Designing a Minibinder Against the Nucleoside Diphosphate Kinase Regulator

The target was the nucleoside diphosphate kinase regulator, a bacterial protein. The site on it combined helical surface, short strands and the loops around them.

Target sequence: MATLPSIIINRLDAERLERLIDRVAATDRQVAEQLEDELERAEVVEPHEVPADIVSMNSRVEFTDLTRQQTLMRTLVYPHALPGQQDGLSVLAPLGAALLGLKVGSLIEWRLPDGSLHEVRIEALHYQPESAGDLHR

Starting binder, 78 residues: HYEDLSPEEKREIYRQEFMAVLEELLKIVEKLMKEGNVSEEQAKEFLKFAAQLYEQEISPAIAFVILYEYMKERFPGV

The two are predicted to dock like this:
Amino acid sequence: MATLPSIIINRLDAERLERLIDRVAATDRQVAEQLEDELERAEVVEPHEVPADIVSMNSRVEFTDLTRQQTLMRTLVYPHALPGQQDGLSVLAPLGAALLGLKVGSLIEWRLPDGSLHEVRIEALHYQPESAGDLHR
Amino acid sequence: HYEDLSPEEKREIYRQEFMAVLEELLKIVEKLMKEGNVSEEQAKEFLKFAAQLYEQEISPAIAFVILYEYMKERFPGV
Repeated sequence: MATLPSIIINRLDAERLERLIDRVAATDRQVAEQLEDELERAEVVEPHEVPADIVSMNSRVEFTDLTRQQTLMRTLVYPHALPGQQDGLSVLAPLGAALLGLKVGSLIEWRLPDGSLHEVRIEALHYQPESAGDLHR
Repeated sequence: HYEDLSPEEKREIYRQEFMAVLEELLKIVEKLMKEGNVSEEQAKEFLKFAAQLYEQEISPAIAFVILYEYMKERFPGV
């Protein structure tokens, strides 16, 4: 479970994440390295090539935290979009980083800051910019 | 050392570090409120955003940067 399946990220978000990682690295090297590792294992595709069942940035994702027995719906966002977005989940949050680029139906583990492991299953996407034709988001 | 701590001890360290970040930033917010540069409503929105970051378990160092940038964008004199 330490090795995660490959993820799919569109080229625009790969570029945005590289810039975000650079800004974060001076502040928290562990967070930057974790995001770098995710980006390195990613298959980078053009926005129109992202499969419709892939969690992308600005996707509205339904997922179940199996450890807490709780189903949630969140929009995965960059930090600048988080203020005023009540259903927002930052890509800099451990859970947000773990969901990025995964397929609906995936079962993954993520490690909380307290060291505990939680299991999450991705149930559905209720919005994905790429499949909605919002290729600039 | 850190890795030997229990989950409960690690959660308490996270809470303490996050609260230390927030307390430092609140000194700035309170100063700006006394100067008339930040309203009570603006301070409530700042705290709501800080609570959102805490609930998402964002690292305290990253939370400091995010909250400080929020202040620079919205609060005069930061």

All structures and binding effects described here were computed, and none was measured.

The model suggested that the first edit, A61L, left affinity about where it was. Alanine in the binder's third helix only grazed the target's T27, and the larger leucine did no more. The starting design remained the current lead.

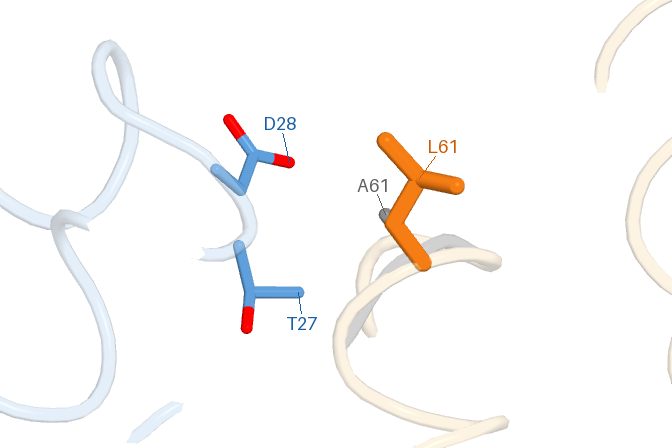
A61L near target T27 and D28, with the old side chain in gray, the new one in orange and target residues in blue. Only one of the repeated predictions is pictured each time, with dashes for its possible hydrogen bonds; the discussion ignores those that don't recur across predictions.

The F49E mutant was predicted to bind far less tightly than the current lead. In the binder's second helix, F49 had rested against the target's L82 and P83. Glutamate kept P83 and hydrogen-bonded to the backbone of G84, but lost L82. A charged group was probably a poor cover for this nonpolar patch.

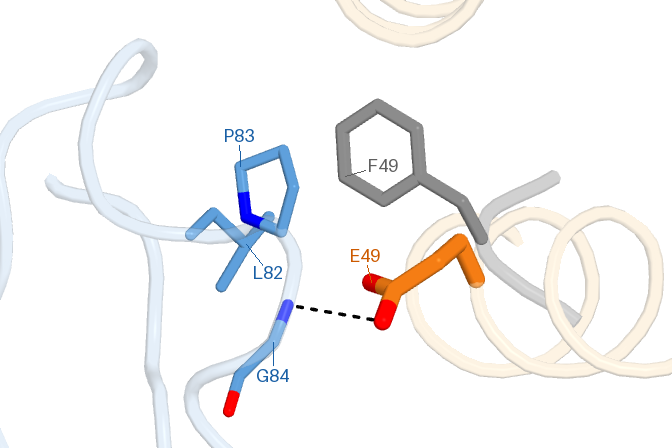
F49E with target L82, P83 and G84.

Engineered together into the current lead, E57K and S59R sharply loosened predicted binding. Both lay in the loop between the binder's second and third helices. E57 had formed a salt bridge with the target's R68 and touched L112 and P113, whereas lysine kept only P113. R59 replaced serine's hydrogen bond to target D28 with a salt bridge and reached V31. The binder also shifted, and its Q52 lost a hydrogen bond to the backbone of target Q85. Like charges near R68 were a plausible cause, though this mutant alone could not separate the edits.

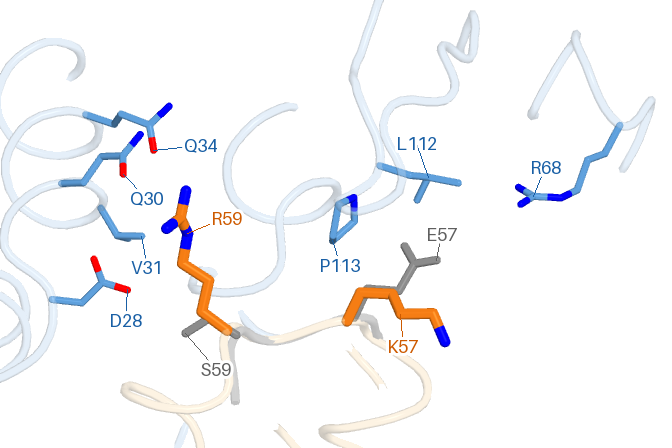
E57K and S59R with target D28, Q30, V31, R68, L112 and P113.

Carrying A61D, the binder formed a modelled interaction that roughly matched that of the current lead. Aspartate, like alanine, only brushed target T27, so its charge apparently mattered little. A new contact between binder Y14 and target P113 brought no evident benefit.

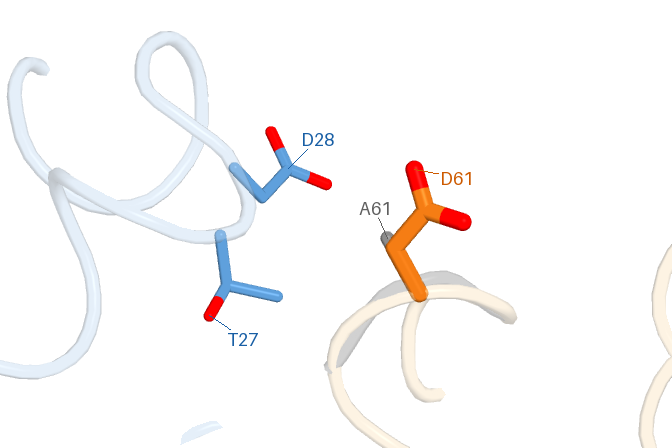
A61D with target T27 and D28.

With P7N, the binder appeared in the model to bind about as tightly. Asparagine in the first helix lay more fully against target D114 than proline had, but added contact did not translate into a gain.

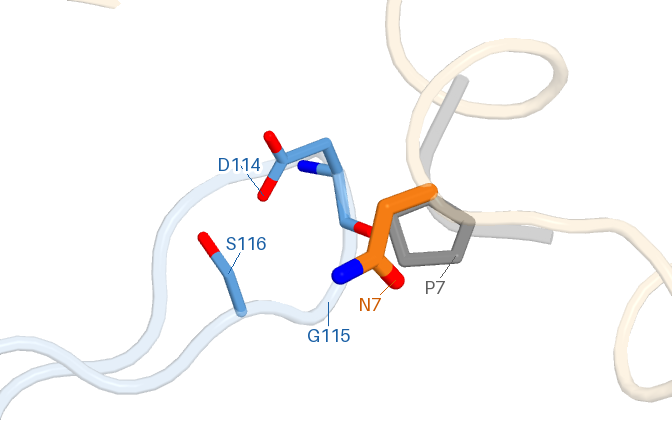
P7N with target D114, G115 and S116.

For the Q56M mutant, the computed strength of binding shrank greatly. Q56, at the end of the binder's second helix, had hydrogen-bonded to the backbone of the target's G88 and S90 while lying against L89. The mutant could not be placed on the target with confidence, so its contacts were unknown. Methionine has similar reach but no amide, which suggested that those hydrogen bonds mattered.

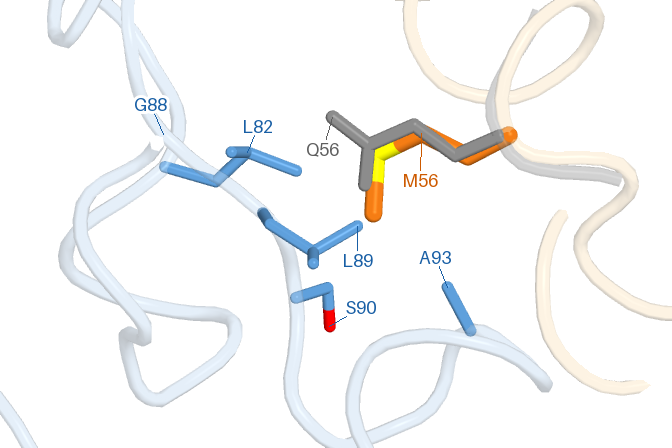
Q56M laid onto the earlier design's pose, with target L82, G88, L89, S90 and A93.

The model suggested that Q56V also left affinity far lower. Again no reliable arrangement emerged. Valine is short and nonpolar, and its side chain could not reproduce glutamine's bonds to the target strand.

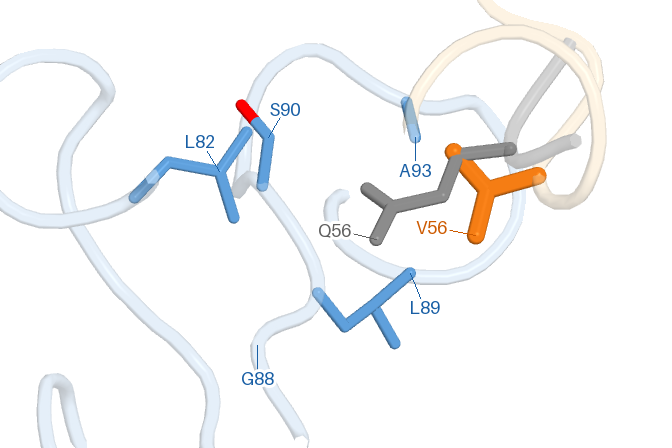
Q56V with target L82, G88, L89, S90 and A93.

The I62K mutant was predicted to bind less tightly than the current lead. From the binder's third helix, I62 had nestled against the target's V24, D28 and V31. Lysine left these for L35. Binder Q52 and Q56 made new contacts with target L82, and Y14 with P113, but the hydrogen bonds from Q52 to Q85 and from S59 to D28 disappeared, as did binder Y70's contact with P83. The spot seemed to prefer a nonpolar side chain despite the nearby aspartate.

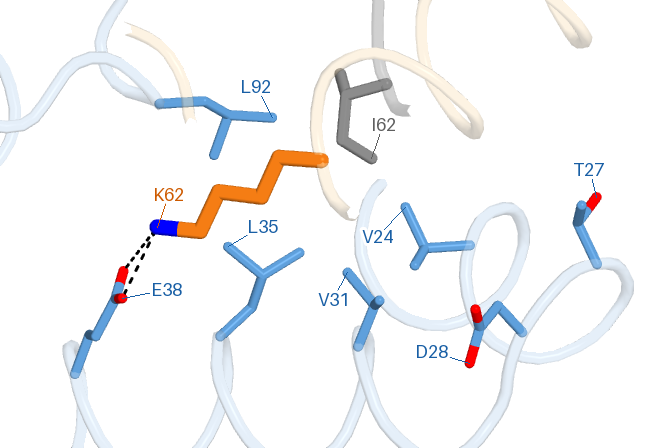
I62K with target V24, T27, D28, V31, L35, E38 and L92.

Introduced into the current lead, A61V loosened predicted binding. Valine pressed against target T27 and D28, where alanine had made only glancing contact with T27. The contacts alone did not explain the loss. Since leucine and aspartate were tolerated, valine's branching close to the backbone may have crowded the target or suited the helix poorly.

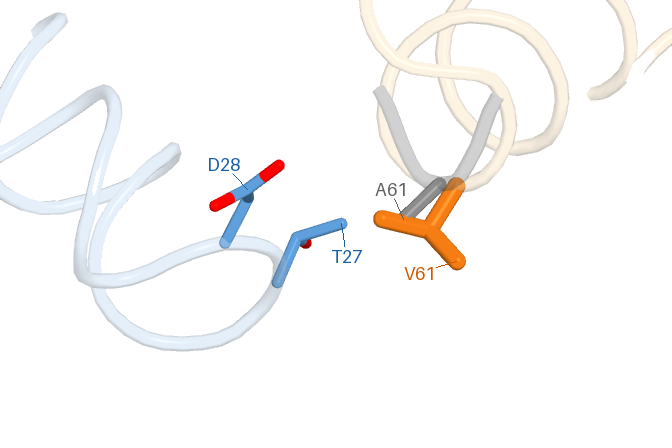
A61V with target T27 and D28.

Carrying S59R alone, the binder formed a computed interaction about as strong as that of the current lead. In place of serine's hydrogen bond to target D28, arginine made a salt bridge there, hydrogen-bonded to Q30 and touched V31. Binder Y14 and I62 also gained contact with target P113 and L92, respectively. Because S59R was tolerated, the earlier double mutant's large loss most likely came from the charge reversal in E57K.

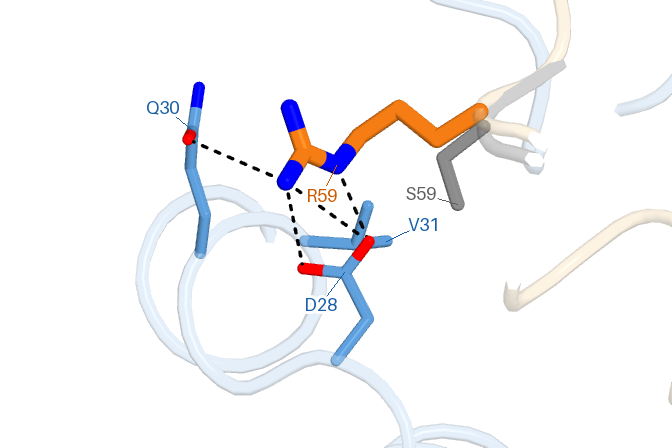
S59R with target D28, Q30 and V31.

With R11K and Q52M, the binder appeared in the model to bind about as tightly. In the first helix, lysine gave up arginine's salt bridge to target D114 and scarcely reached that residue. In the second, methionine kept glutamine's contact with target L82 but not its hydrogen bond to the Q85 backbone. Neither polar link seemed essential, although the edits could have offset each other.

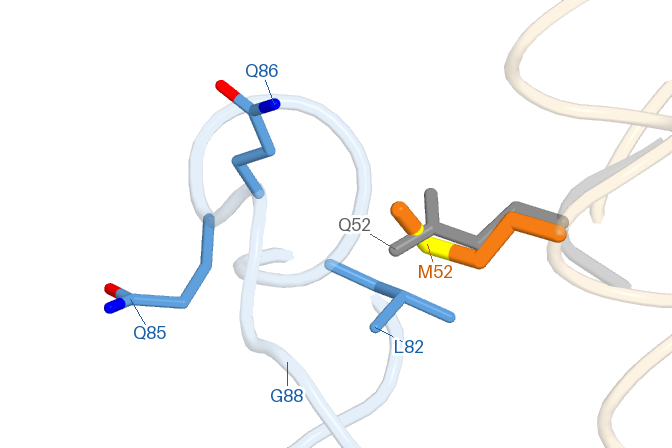
Q52M with target L82, Q85, Q86 and G88.

For the mutant combining F49Y and Q52T, the predicted strength of binding shrank. Tyrosine retained target L82 and P83 and added a hydrogen bond to the P79 backbone, while binder I58 gained contact with target L92. Threonine still met L82 but lost the bond to Q85. That bond had also vanished with Q52M at no net cost, so the hydroxyl at 49 or the short, branched side chain at 52 seemed likelier causes. Neither was tested alone.

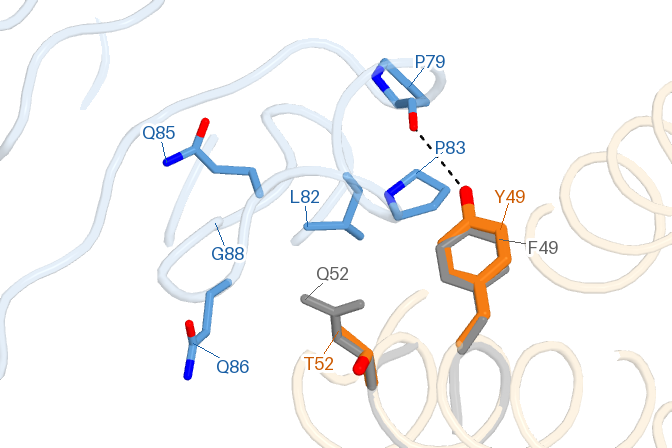
F49Y and Q52T with target P79, L82, P83, Q85, Q86 and G88.

The model suggested that Q56H left affinity far below that of the current lead, and the mutant's position on the target was uncertain. Histidine can form hydrogen bonds, so polarity alone seemed insufficient. Taken with methionine and valine, it implied that the backbone of target G88 and S90 required the particular reach and geometry of glutamine's amide.

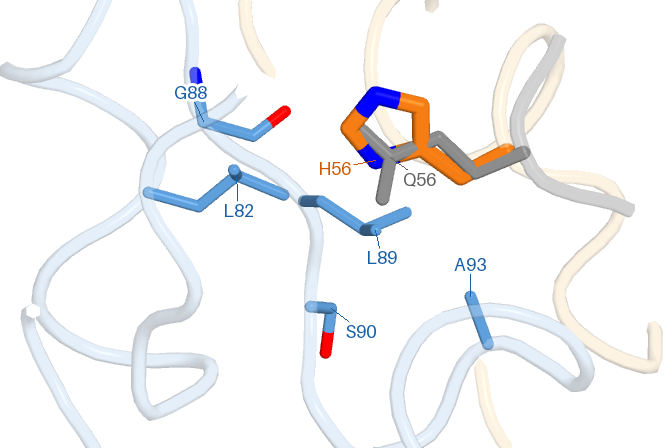
Q56H with target L82, G88, L89, S90 and A93.

The F49L mutant was predicted to bind more tightly than the current lead. Leucine met the same target residues as phenylalanine, L82 and P83, and binder I58 gained contact with target L92. That extra contact had also appeared with F49Y and Q52T, so it hardly explained the gain. Perhaps a smaller, wholly nonpolar side chain fitted the patch more snugly. This mutant became the current lead.

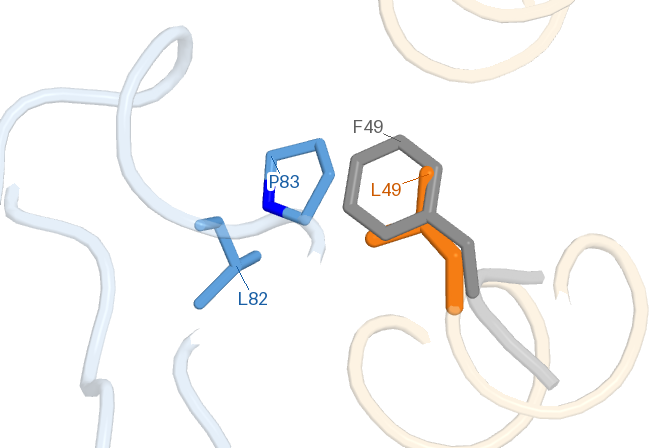
F49L with target L82 and P83.

Engineered into this new lead, I62V and V65M tightened predicted binding. With L49 in place, binder I62 had touched target V24, T27, D28 and L92. Valine kept D28 and L92 and met V31 instead of V24 and T27. One helical turn away, V65 had touched only T27, whereas methionine also covered V24. Binder A61 settled against T27, and I58 lost L92. The shorter and longer side chains may have shared the target helix more effectively, but neither could be credited alone. Both edits joined F49L in the current lead.

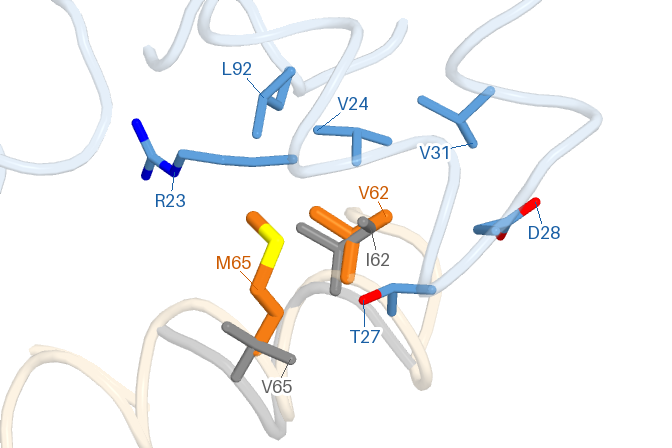
I62V and V65M with target R23, V24, T27, D28, V31 and L92.

Carrying E69D, the binder formed a modelled interaction that roughly matched that of the current lead. The shorter acid in the third helix preserved glutamate's salt bridge with target R23, while binder M65 traded contact with T27 for R23. Either length of acid appeared to serve, and the edit was not kept.

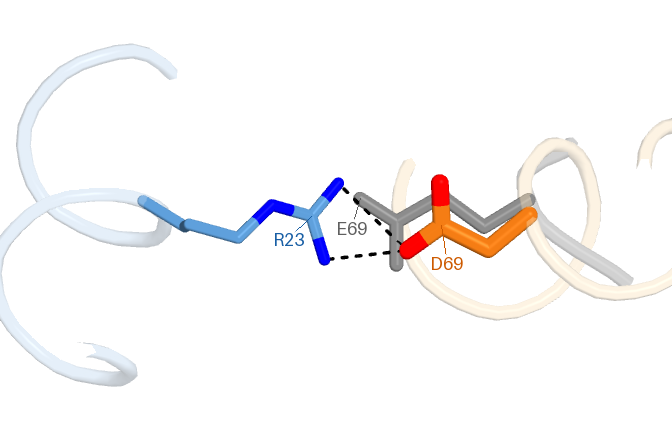
E69D with target R23.

The best design overall carried F49L, I62V and V65M. It was predicted to bind far better than the starting binder, with a confidently modelled interface.

Final sequence: HYEDLSPEEKREIYRQEFMAVLEELLKIVEKLMKEGNVSEEQAKEFLKLAAQLYEQEISPAVAFMILYEYMKERFPGV

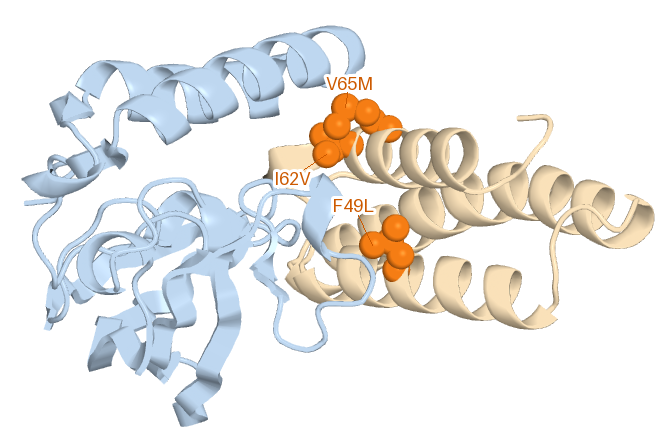
The final complex, with the target in pale blue, the binder in pale orange and side chains that differ from the start as orange spheres.

For this target, the predictions favored a binder with precise polar anchors between nonpolar patches. The anchors were glutamine at binder position 56, bonding to the backbone of target G88 and S90, and probably glutamate at 57, facing R68. The patches were best served by leucine at 49, against target L82 and P83, and by valine at 62 together with methionine at 65, spanning V24, T27, V31 and L92. Either acid at 69 suited target R23. Binder positions 7 and 59 tolerated the changes tried, as did 11 and 52 when given lysine and methionine together. The predictions argued against replacing Q56, placing glutamate at 49 or lysine at 57 or 62, putting valine at 61, and pairing tyrosine at 49 with threonine at 52.